# Mutations in a minibinder directed at a bacterial CHRD domain

The target is a bacterial CHRD domain-containing protein, of which the sequence shown may represent one domain. Its binding site combines short stretches of strand with neighbouring loops rich in glycine, alanine and proline.

Target sequence: MRIPMAAGLVISSLTLAACGGGRSVEINPQEEMVGTRWNATLATPAELVGATQVRGTGWMVAADQDSDETRAQVTIMNAVPGGEHPWHVHVGRCGNDQGIFGPPEAYDPLSVGGNGQAESTAELPVPVPTSGQYSINVHASPNNMGTIVACGNLAPPSR

Starting binder, 89 residues: MKEFEGKIIELFDENGIFISYYKSQEAMEILFNFLVEQAKKGDFSDLPISLQNLIKDVLELSENPDFDFEDFVKKIRKKGYKIKLIPLK

Backbone model:
């Protein structure tokens, strides 16, 4: 009667899920966009804090089912109105830049509006990464790429 | 302004700290218009210090009711801001 080993294992899994907290915590588990893309939160690096406090979000994802292209997006706020900034996905974490992911010309600059906000989307002719370290960097200007006005590490999918 | 024609603009504070980069005078006028609007509202304490300082400069200019962008540029240059002009070509 209580002999099925499979029922014991299933019951153990179900009892953890049946504690209610698991079900209420899982919002759209099968349609979770976060589980399919890399996500970043951007902030102004410590050496520039005080002069500016740019904040933002960004992500990258497979652009289509074939996964041979990457779509990346960055959104910033609290930026200086009217400014224009180059941005890229970089290989490496914030502070450890190891080069631009994909062709630089695929990234249109961020043009900051009067409300201090900007958004840009890049279509990259390279597959979305499945491993490694990546970051989104927002640069001061084309003539001052070394000054980073905002940066955020891209967390891998399912993280 | 004639000096801004065909130029990219980099703005630095009096200590040489980067503030922003503008592709044109028209883009930098977006900043100016924002500062004027904030100065009229009078509540800008939650903005970054660099913007608060620029708003205060606009407040000083507003003693002359006909001030414009050229007056703003002259004002901040006198305050020690650096405006770097780079040819587009």
């Amino acid at each position: 009667m209580r002999i099925p080993m499979a029922a014991g294992l299933v019951i153990s899994s179900l009892t953890l899920a049946a504690c209610g907290g698991g079900r209420s915590v899982e919002i759209n588990p099968q349609e979770e966009m976060v589980g399919t893309r890399w996500n970043a939160t951007l902030a102004t690096p410590a050496e520039l804090v005080g002069a500016t406090q740019v904040r933002g979000t960004g992500w990258m994802v497979a652009a289509d089912q074939d996964s041979d292209e990457t779509r990346a997006q960055v959104t910033i706020m609290n930026a200086v109105p009217g400014g224009e900034h180059p941005w890229h996905v970089h290989v490496g974490r914030c502070g450890n830049d190891q080069g631009i992911f994909g062709p630089p010309e695929a990234y249109d600059p961020l043009s900051v509006g009067g409300n201090g906000q900007a958004e840009s989307t890049a279509e990259l002719p390279v597959p979305v990464p499945t491993s490694g370290q990546y970051s989104i960097n927002v640069h001061a200007s084309p003539n001052n790429m070394g000054t980073i006005v905002a940066c955020g590490n891209l967390a891998p999918p399912s993280r | 302004m004639k000096e801004f024609e065909g130029k990219i603009i980099e703005l630095f504070d009096e200590n040489g700290i980067f503030i922003s980069y503008y592709k044109s005078q028209e883009a930098m006028e977006i900043l100016f218009n924002f500062l004027v609007e904030q100065a009229k509202k009078g509540d800008f304490s939650d903005l970054p210090i660099s913007l608060q300082n620029l708003i205060k400069d606009v407040l000083e200019l507003s003693e002359n009711p006909d001030f414009d962008f050229e007056d703003f540029v002259k004002k901040i240059r006198k305050k020690g801001y650096k405006i770097k002009l780079i040819p587009l070509k």

All structures and outcomes here come from computation, not from measurement. Each step mutates the parent, meaning the best design so far, and is compared with it. Mutations always refer to the binder.

## Step 1: I17V and K23N

Both positions lie in loops: I17 rests on target A51, and K23 forms a salt bridge with target E84. With these mutations in place, the binder is predicted to fall far short of the parent, which is retained. No reliable binding pose emerges. A smaller hydrophobic group and the loss of a positive charge could each contribute.

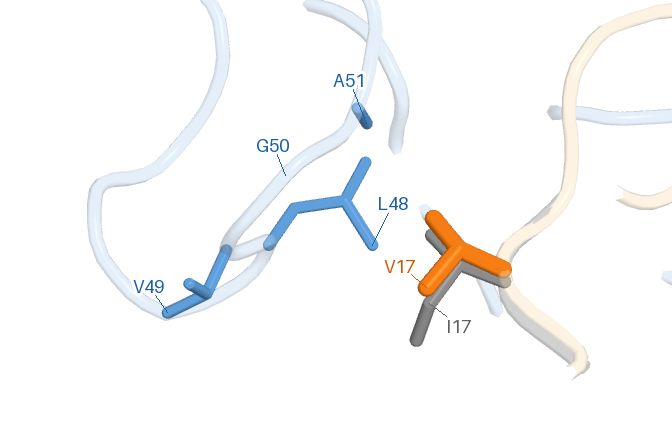
I17V beside target L48, V49, G50 and A51, with the old side chain gray, the new one orange and target residues blue. Here and below, any dashes link polar atoms that lie close in one sampled model; some don't hold up in repeat predictions, and the text doesn't count them.

## Step 2: E10P and F34M

E10, in strand 1, hydrogen-bonds to target S141, while F34, in helix 1, lies against target P81. Carrying this pair, the binder is expected to attach far less firmly, and the parent stays. The model cannot place the variant with confidence. Proline may distort the strand, and methionine lacks the flat ring that suits the target's proline.

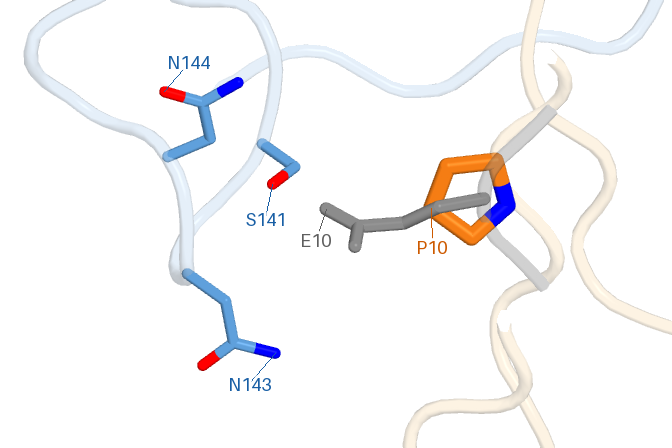
E10P, overlaid on the parent's pose, near target S141, N143 and N144.

## Step 3: I17M and Y22V

I17 touches target A51. Y22, in strand 2, covers target G82 and G83 and hydrogen-bonds to the backbone of target P81. Per the model, the pair probably lowers affinity sharply, so it is discarded. No dependable pose is found. Glycines leave backbone exposed for a ring to lie on, which valine may cover poorly, although I17M could share the blame.

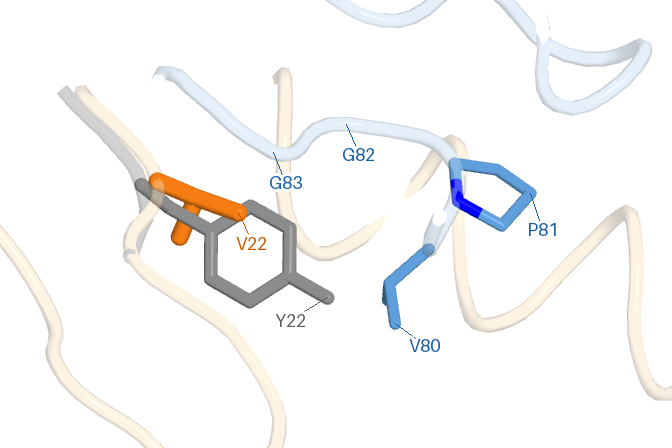
Y22V near target V80, P81, G82 and G83.

## Step 4: M28I and I86V

M28, in helix 1, has no persistent target contact, whereas I86, in strand 3, meets target N143. Edited this way, the binder is predicted to bind less strongly, and the parent stands. Neither new residue holds a steady contact, and binder S50 loses its hydrogen bond to target A51. Valine may be too short to reach, or the β-branched I28 may unsettle its helix.

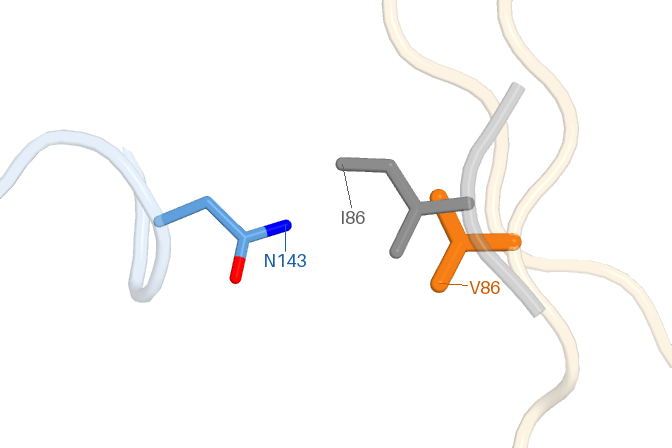
I86V beside target N143.

## Step 5: F18M and F34L

F18, in a loop, sits against target H85, A140 and V149, and F34 against target P81. With both replaced, modelled binding is greatly reduced, and neither change is kept. The variant has no well-defined pose. Both replacements remain hydrophobic, suggesting that shape matters at one or both sites.

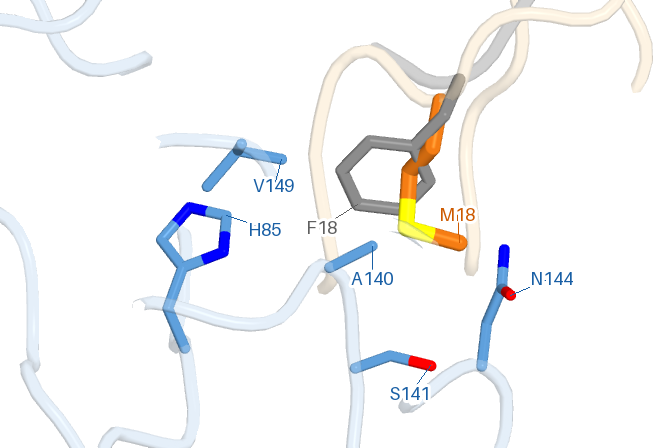
F18M among target H85, A140, S141, N144 and V149.

## Step 6: Q25P and S50L

Q25, in helix 1, makes no steady target contact. S50, in helix 2, touches target A51 and hydrogen-bonds to its backbone. The computed outcome is positive for binding, and this variant becomes the parent.

L50 keeps the contact without the hydrogen bond, and P25 stays clear of the target. Binder E10 loses its bond to target S141, while binder F18 moves from target H85 and V149 toward S141. Leucine may suit the nonpolar alanine, or proline may stiffen the beginning of the helix; the contacts alone do not explain the gain.

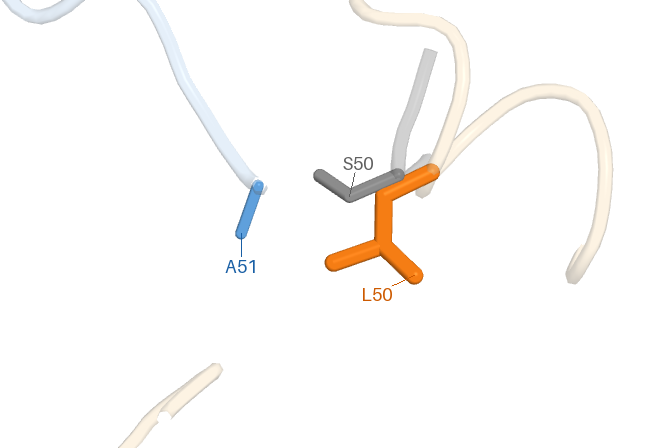
S50L beside target A51.

## Step 7: F18V and L50V

F18 now touches target A140 and S141, and L50 touches target A51. With two valines in place, the binder roughly matches the parent in the prediction and does not replace it.

V18 shifts to target N144 and T147, and V50 adds a backbone-to-backbone hydrogen bond with target A51. Binder E10 bonds to target S141 and N144, and binder I19 meets target V80. These contacts may offset the smaller side chains, so a ring at position 18 appears dispensable in this combination.

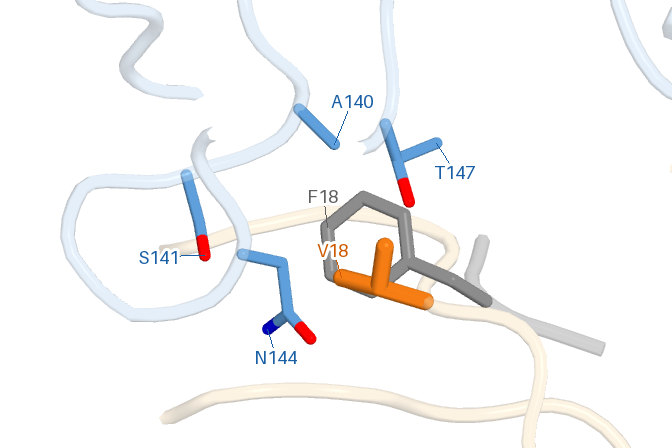
F18V near target A140, S141, N144 and T147.

## Step 8: I8G and L31F

I8, in strand 1, has no lasting target contact, and L31, in helix 1, leans on target P81. Carrying both mutations, the binder is expected to attach more firmly, and it becomes the parent.

F31 lies against target V80, while G8 makes no steady contact. Binder E10 regains its bond to target S141, and binder F18 trades target S141 for H85. The larger ring may fill the space beside this nonpolar target segment, but an indirect effect of glycine is also possible.

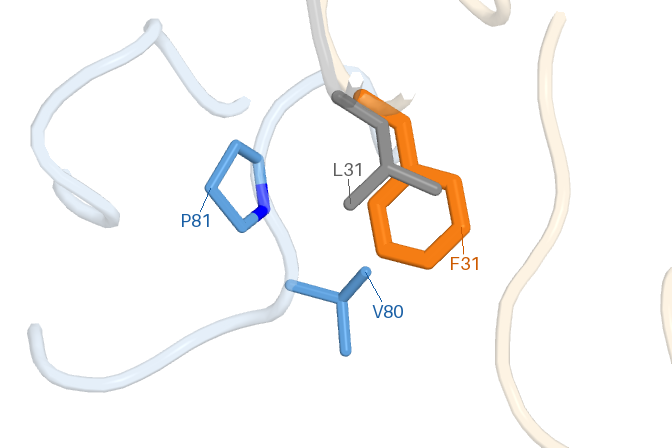
L31F beside target V80 and P81.

## Step 9: F18L and I19K

F18 rests on target H85 and A140, while I19, in strand 2, only grazes target A51 and V80. Per the model, these mutations probably cut affinity severely, and they are dropped.

The binder shifts, leaving L18 brushing target M145 and K19 brushing target I100, P104 and M145. Binder S20 leaves target V80, and binder L50 leaves target G50 and A51. Since position 18 accepts valine in step 7, a charge in nonpolar surroundings is a plausible cause, though unproven.

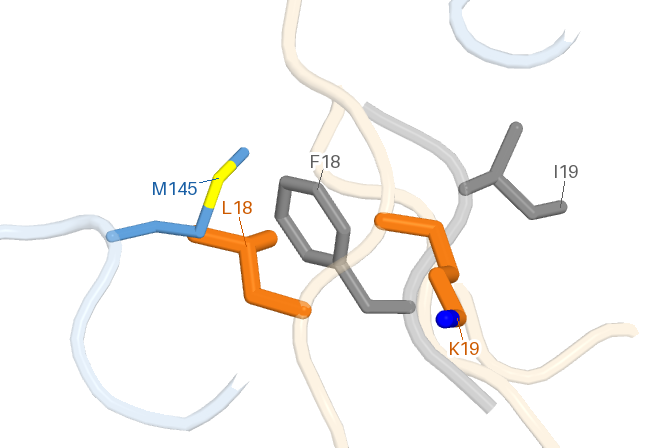
F18L and I19K near target M145, with the parent overlaid on the variant's pose.

## Step 10: K23H and I86L

In this parent, K23 touches target E84 without a salt bridge, and I86 touches target N143. So edited, the binder is predicted to bind about as strongly, leaving the parent unchanged. H23 hydrogen-bonds to target E84, L86 preserves its contact, and binder I49 reaches target G50. Each replacement seems able to fill its predecessor's role.

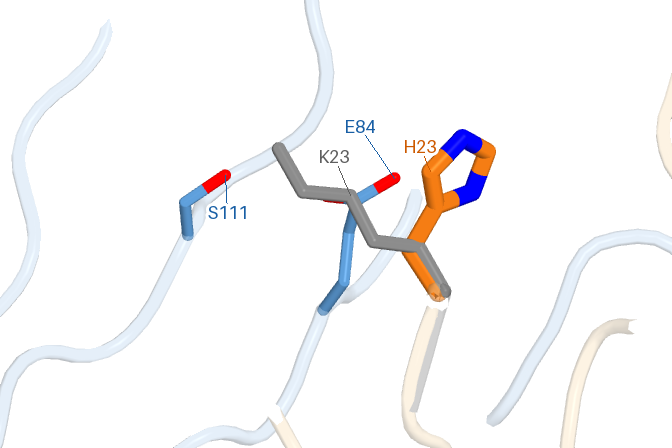
K23H near target E84 and S111.

## Step 11: Y21D and K23N

Y21, in strand 2, pairs its backbone with target E84 and lies against target E84, S141 and P142. K23 also touches that glutamate. With these mutations applied, predicted binding is greatly weakened, and the parent remains.

Both new residues still meet target E84, but position 21 loses the backbone hydrogen bond and target P142. Binder F18 leaves target H85, while binder A27 gains target G82. Aspartate probably repels the glutamate as well as removing the ring, although K23N also appears in the poor result of step 1.

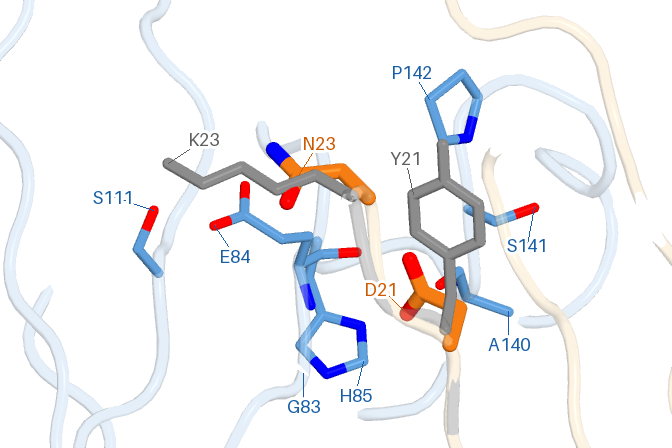
Y21D and K23N among target G83, E84, H85, S111, A140, S141 and P142.

## Step 12: P48S and I86F

P48, in a loop, touches target A51, and I86 touches target N143. The computed comparison favors the variant, which is carried forward as the parent.

S48 hydrogen-bonds to the backbone of target A51, and F86 stays on target N143. Binder I17 gains target V49 and G50, while binder L50 loses the latter. Unlike proline, serine can donate a hydrogen bond, which may help anchor this target loop.

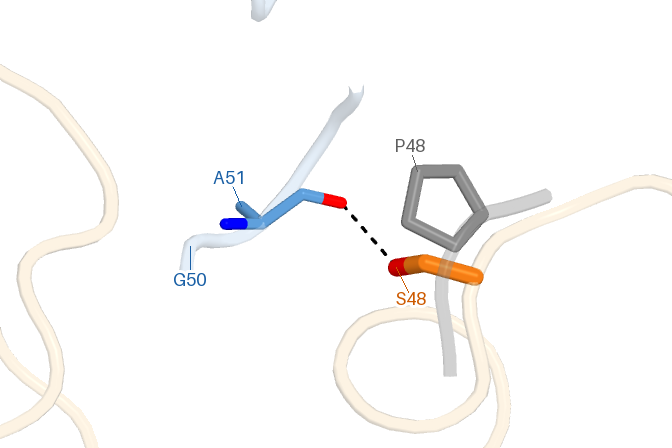
P48S beside target G50 and A51.

## Step 13: I19F and K23R

I19 now rests on target A51, and K23 on target E84. With this pair in place, the modelled binder performs about as well as the parent, which is kept. F19 retains the contact, R23 forms a salt bridge with target E84, and binder L51 reaches target T52. The bridge brings no evident net gain, perhaps because water competes for both charges.

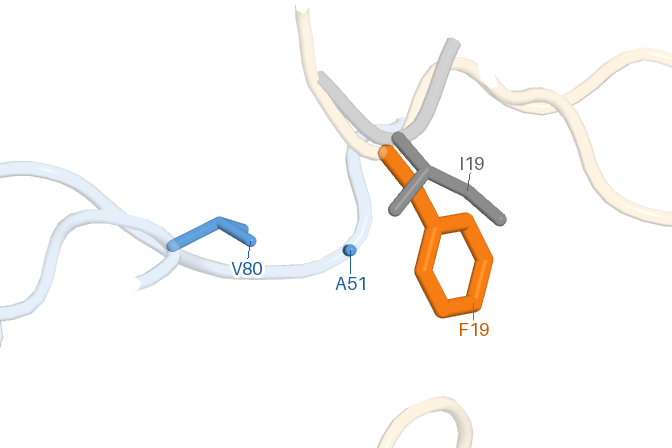
I19F near target A51 and V80.

## Step 14: D57L and F86I

D57, in helix 2, has no steady target contact, and F86 meets target N143. Carrying these mutations, the binder is expected to attach with similar firmness, so the parent continues.

L57 remains out of contact and I86 still reaches target N143, although binder I17 and I19 lose target G50 and A51, respectively. Restoring isoleucine at little apparent cost points to P48S as the likelier contributor in step 12, unless D57L masks a loss.

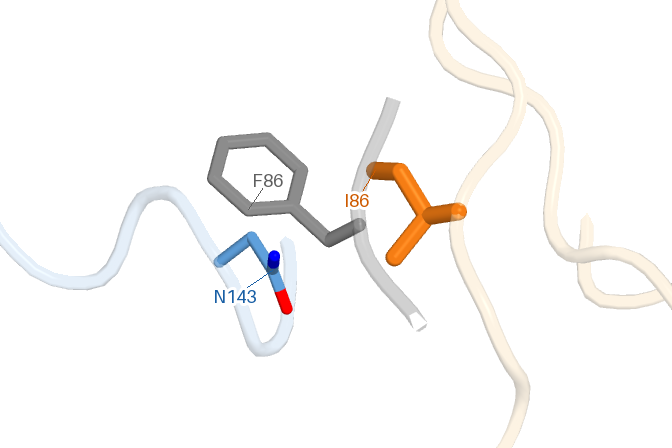
F86I beside target N143.

## Step 15: S20E and F86L

S20, in strand 2, touches target V80, and F86 touches target N143. Per the model, the pair probably lowers affinity, and it is set aside.

E20 keeps target V80, adds G83 and hydrogen-bonds to H85, while L86 holds its contact. However, binder F18 loses target H85 and V149, and binder I17 loses target G50. Because L86 is tolerated in step 10, the likelier cause is a long, charged glutamate crowding its neighbours.

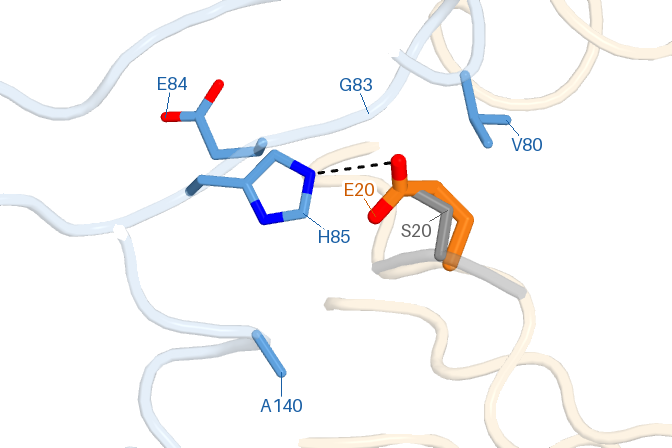
S20E among target V80, G83, E84, H85 and A140.

## Step 16: Y22T and F86N

Y22 spans target G82 and G83, and F86 sits against target N143. With these edits, the binder is predicted to bind less strongly, and the parent is retained. T22 reaches only target G82, while N86 still touches target N143. Reduced coverage of the glycines would fit step 3, though a polar residue at position 86 may also cost something.

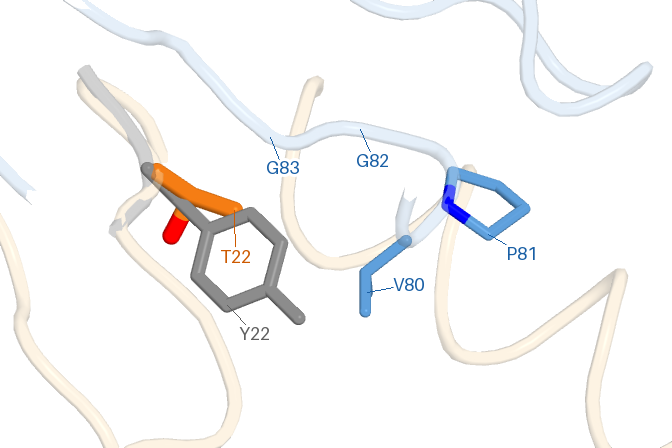
Y22T near target V80, P81, G82 and G83.

## Step 17: Y22S and I30S

Y22 covers target G82 and G83, and I30, in helix 1, lies against target P81 and G82. With both serines introduced, computed binding is much reduced, and the variant is not adopted.

S22 has no stable contact and S30 merely skims target G82. Binder I17 and I19 lose their hold on target V49, G50 and A51, although binder L50 gains a backbone hydrogen bond with target G50. Shrinking both side chains probably leaves the proline–glycine segment uncovered.

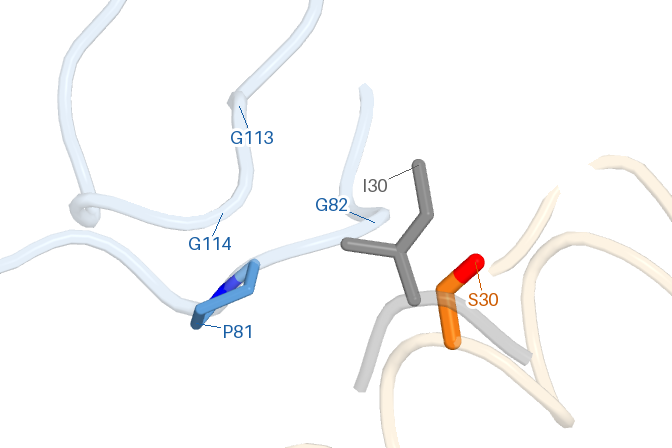
I30S near target P81, G82, G113 and G114.

## The resulting design

The best design overall comes from step 12 and carries I8G, Q25P, L31F, P48S, S50L and I86F. It is predicted to bind far better than the starting binder, with a confidently modelled interface.

Final binder: MKEFEGKGIELFDENGIFISYYKSPEAMEIFFNFLVEQAKKGDFSDLSILLQNLIKDVLELSENPDFDFEDFVKKIRKKGYKIKLFPLK

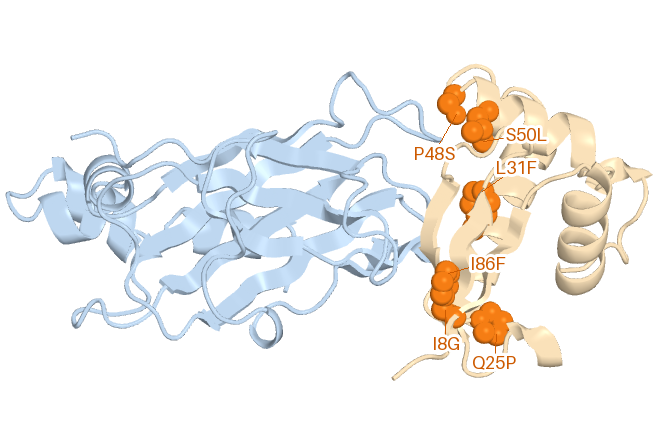
The final complex, with the target pale blue, the binder pale orange and side chains that differ from the start as orange spheres.

## What the predictions favor

Since all mutations come in pairs, individual preferences remain inferences. The predictions chiefly favor broad, largely nonpolar coverage of target V80–G83 by binder Y22, I30, F31 and F34. Beside these, a small residue suits binder position 20, and Y21 supplies backbone pairing with target E84 and a ring against target P142.

At target V49–A51, the favored arrangement combines hydrophobic binder residues at 17, 19, 50 and 51 with a hydrogen-bonding serine at 48. Binder E10 bonds to target S141, and F18 covers target H85, A140 and V149, though valine is tolerated there in one combination. Lysine, histidine or arginine can face target E84 from position 23, and isoleucine, leucine or phenylalanine can meet target N143 from position 86.

The predictions argue against small residues at binder positions 22 and 30, lysine at 19 and acidic residues at 20 or 21. Proline at 10, asparagine at 23, valine or methionine at 17, loss of the ring at 34, and valine or asparagine at 86 also warrant caution. An added hydrogen bond or salt bridge does not ensure better predicted binding, especially when neighbouring packing is lost.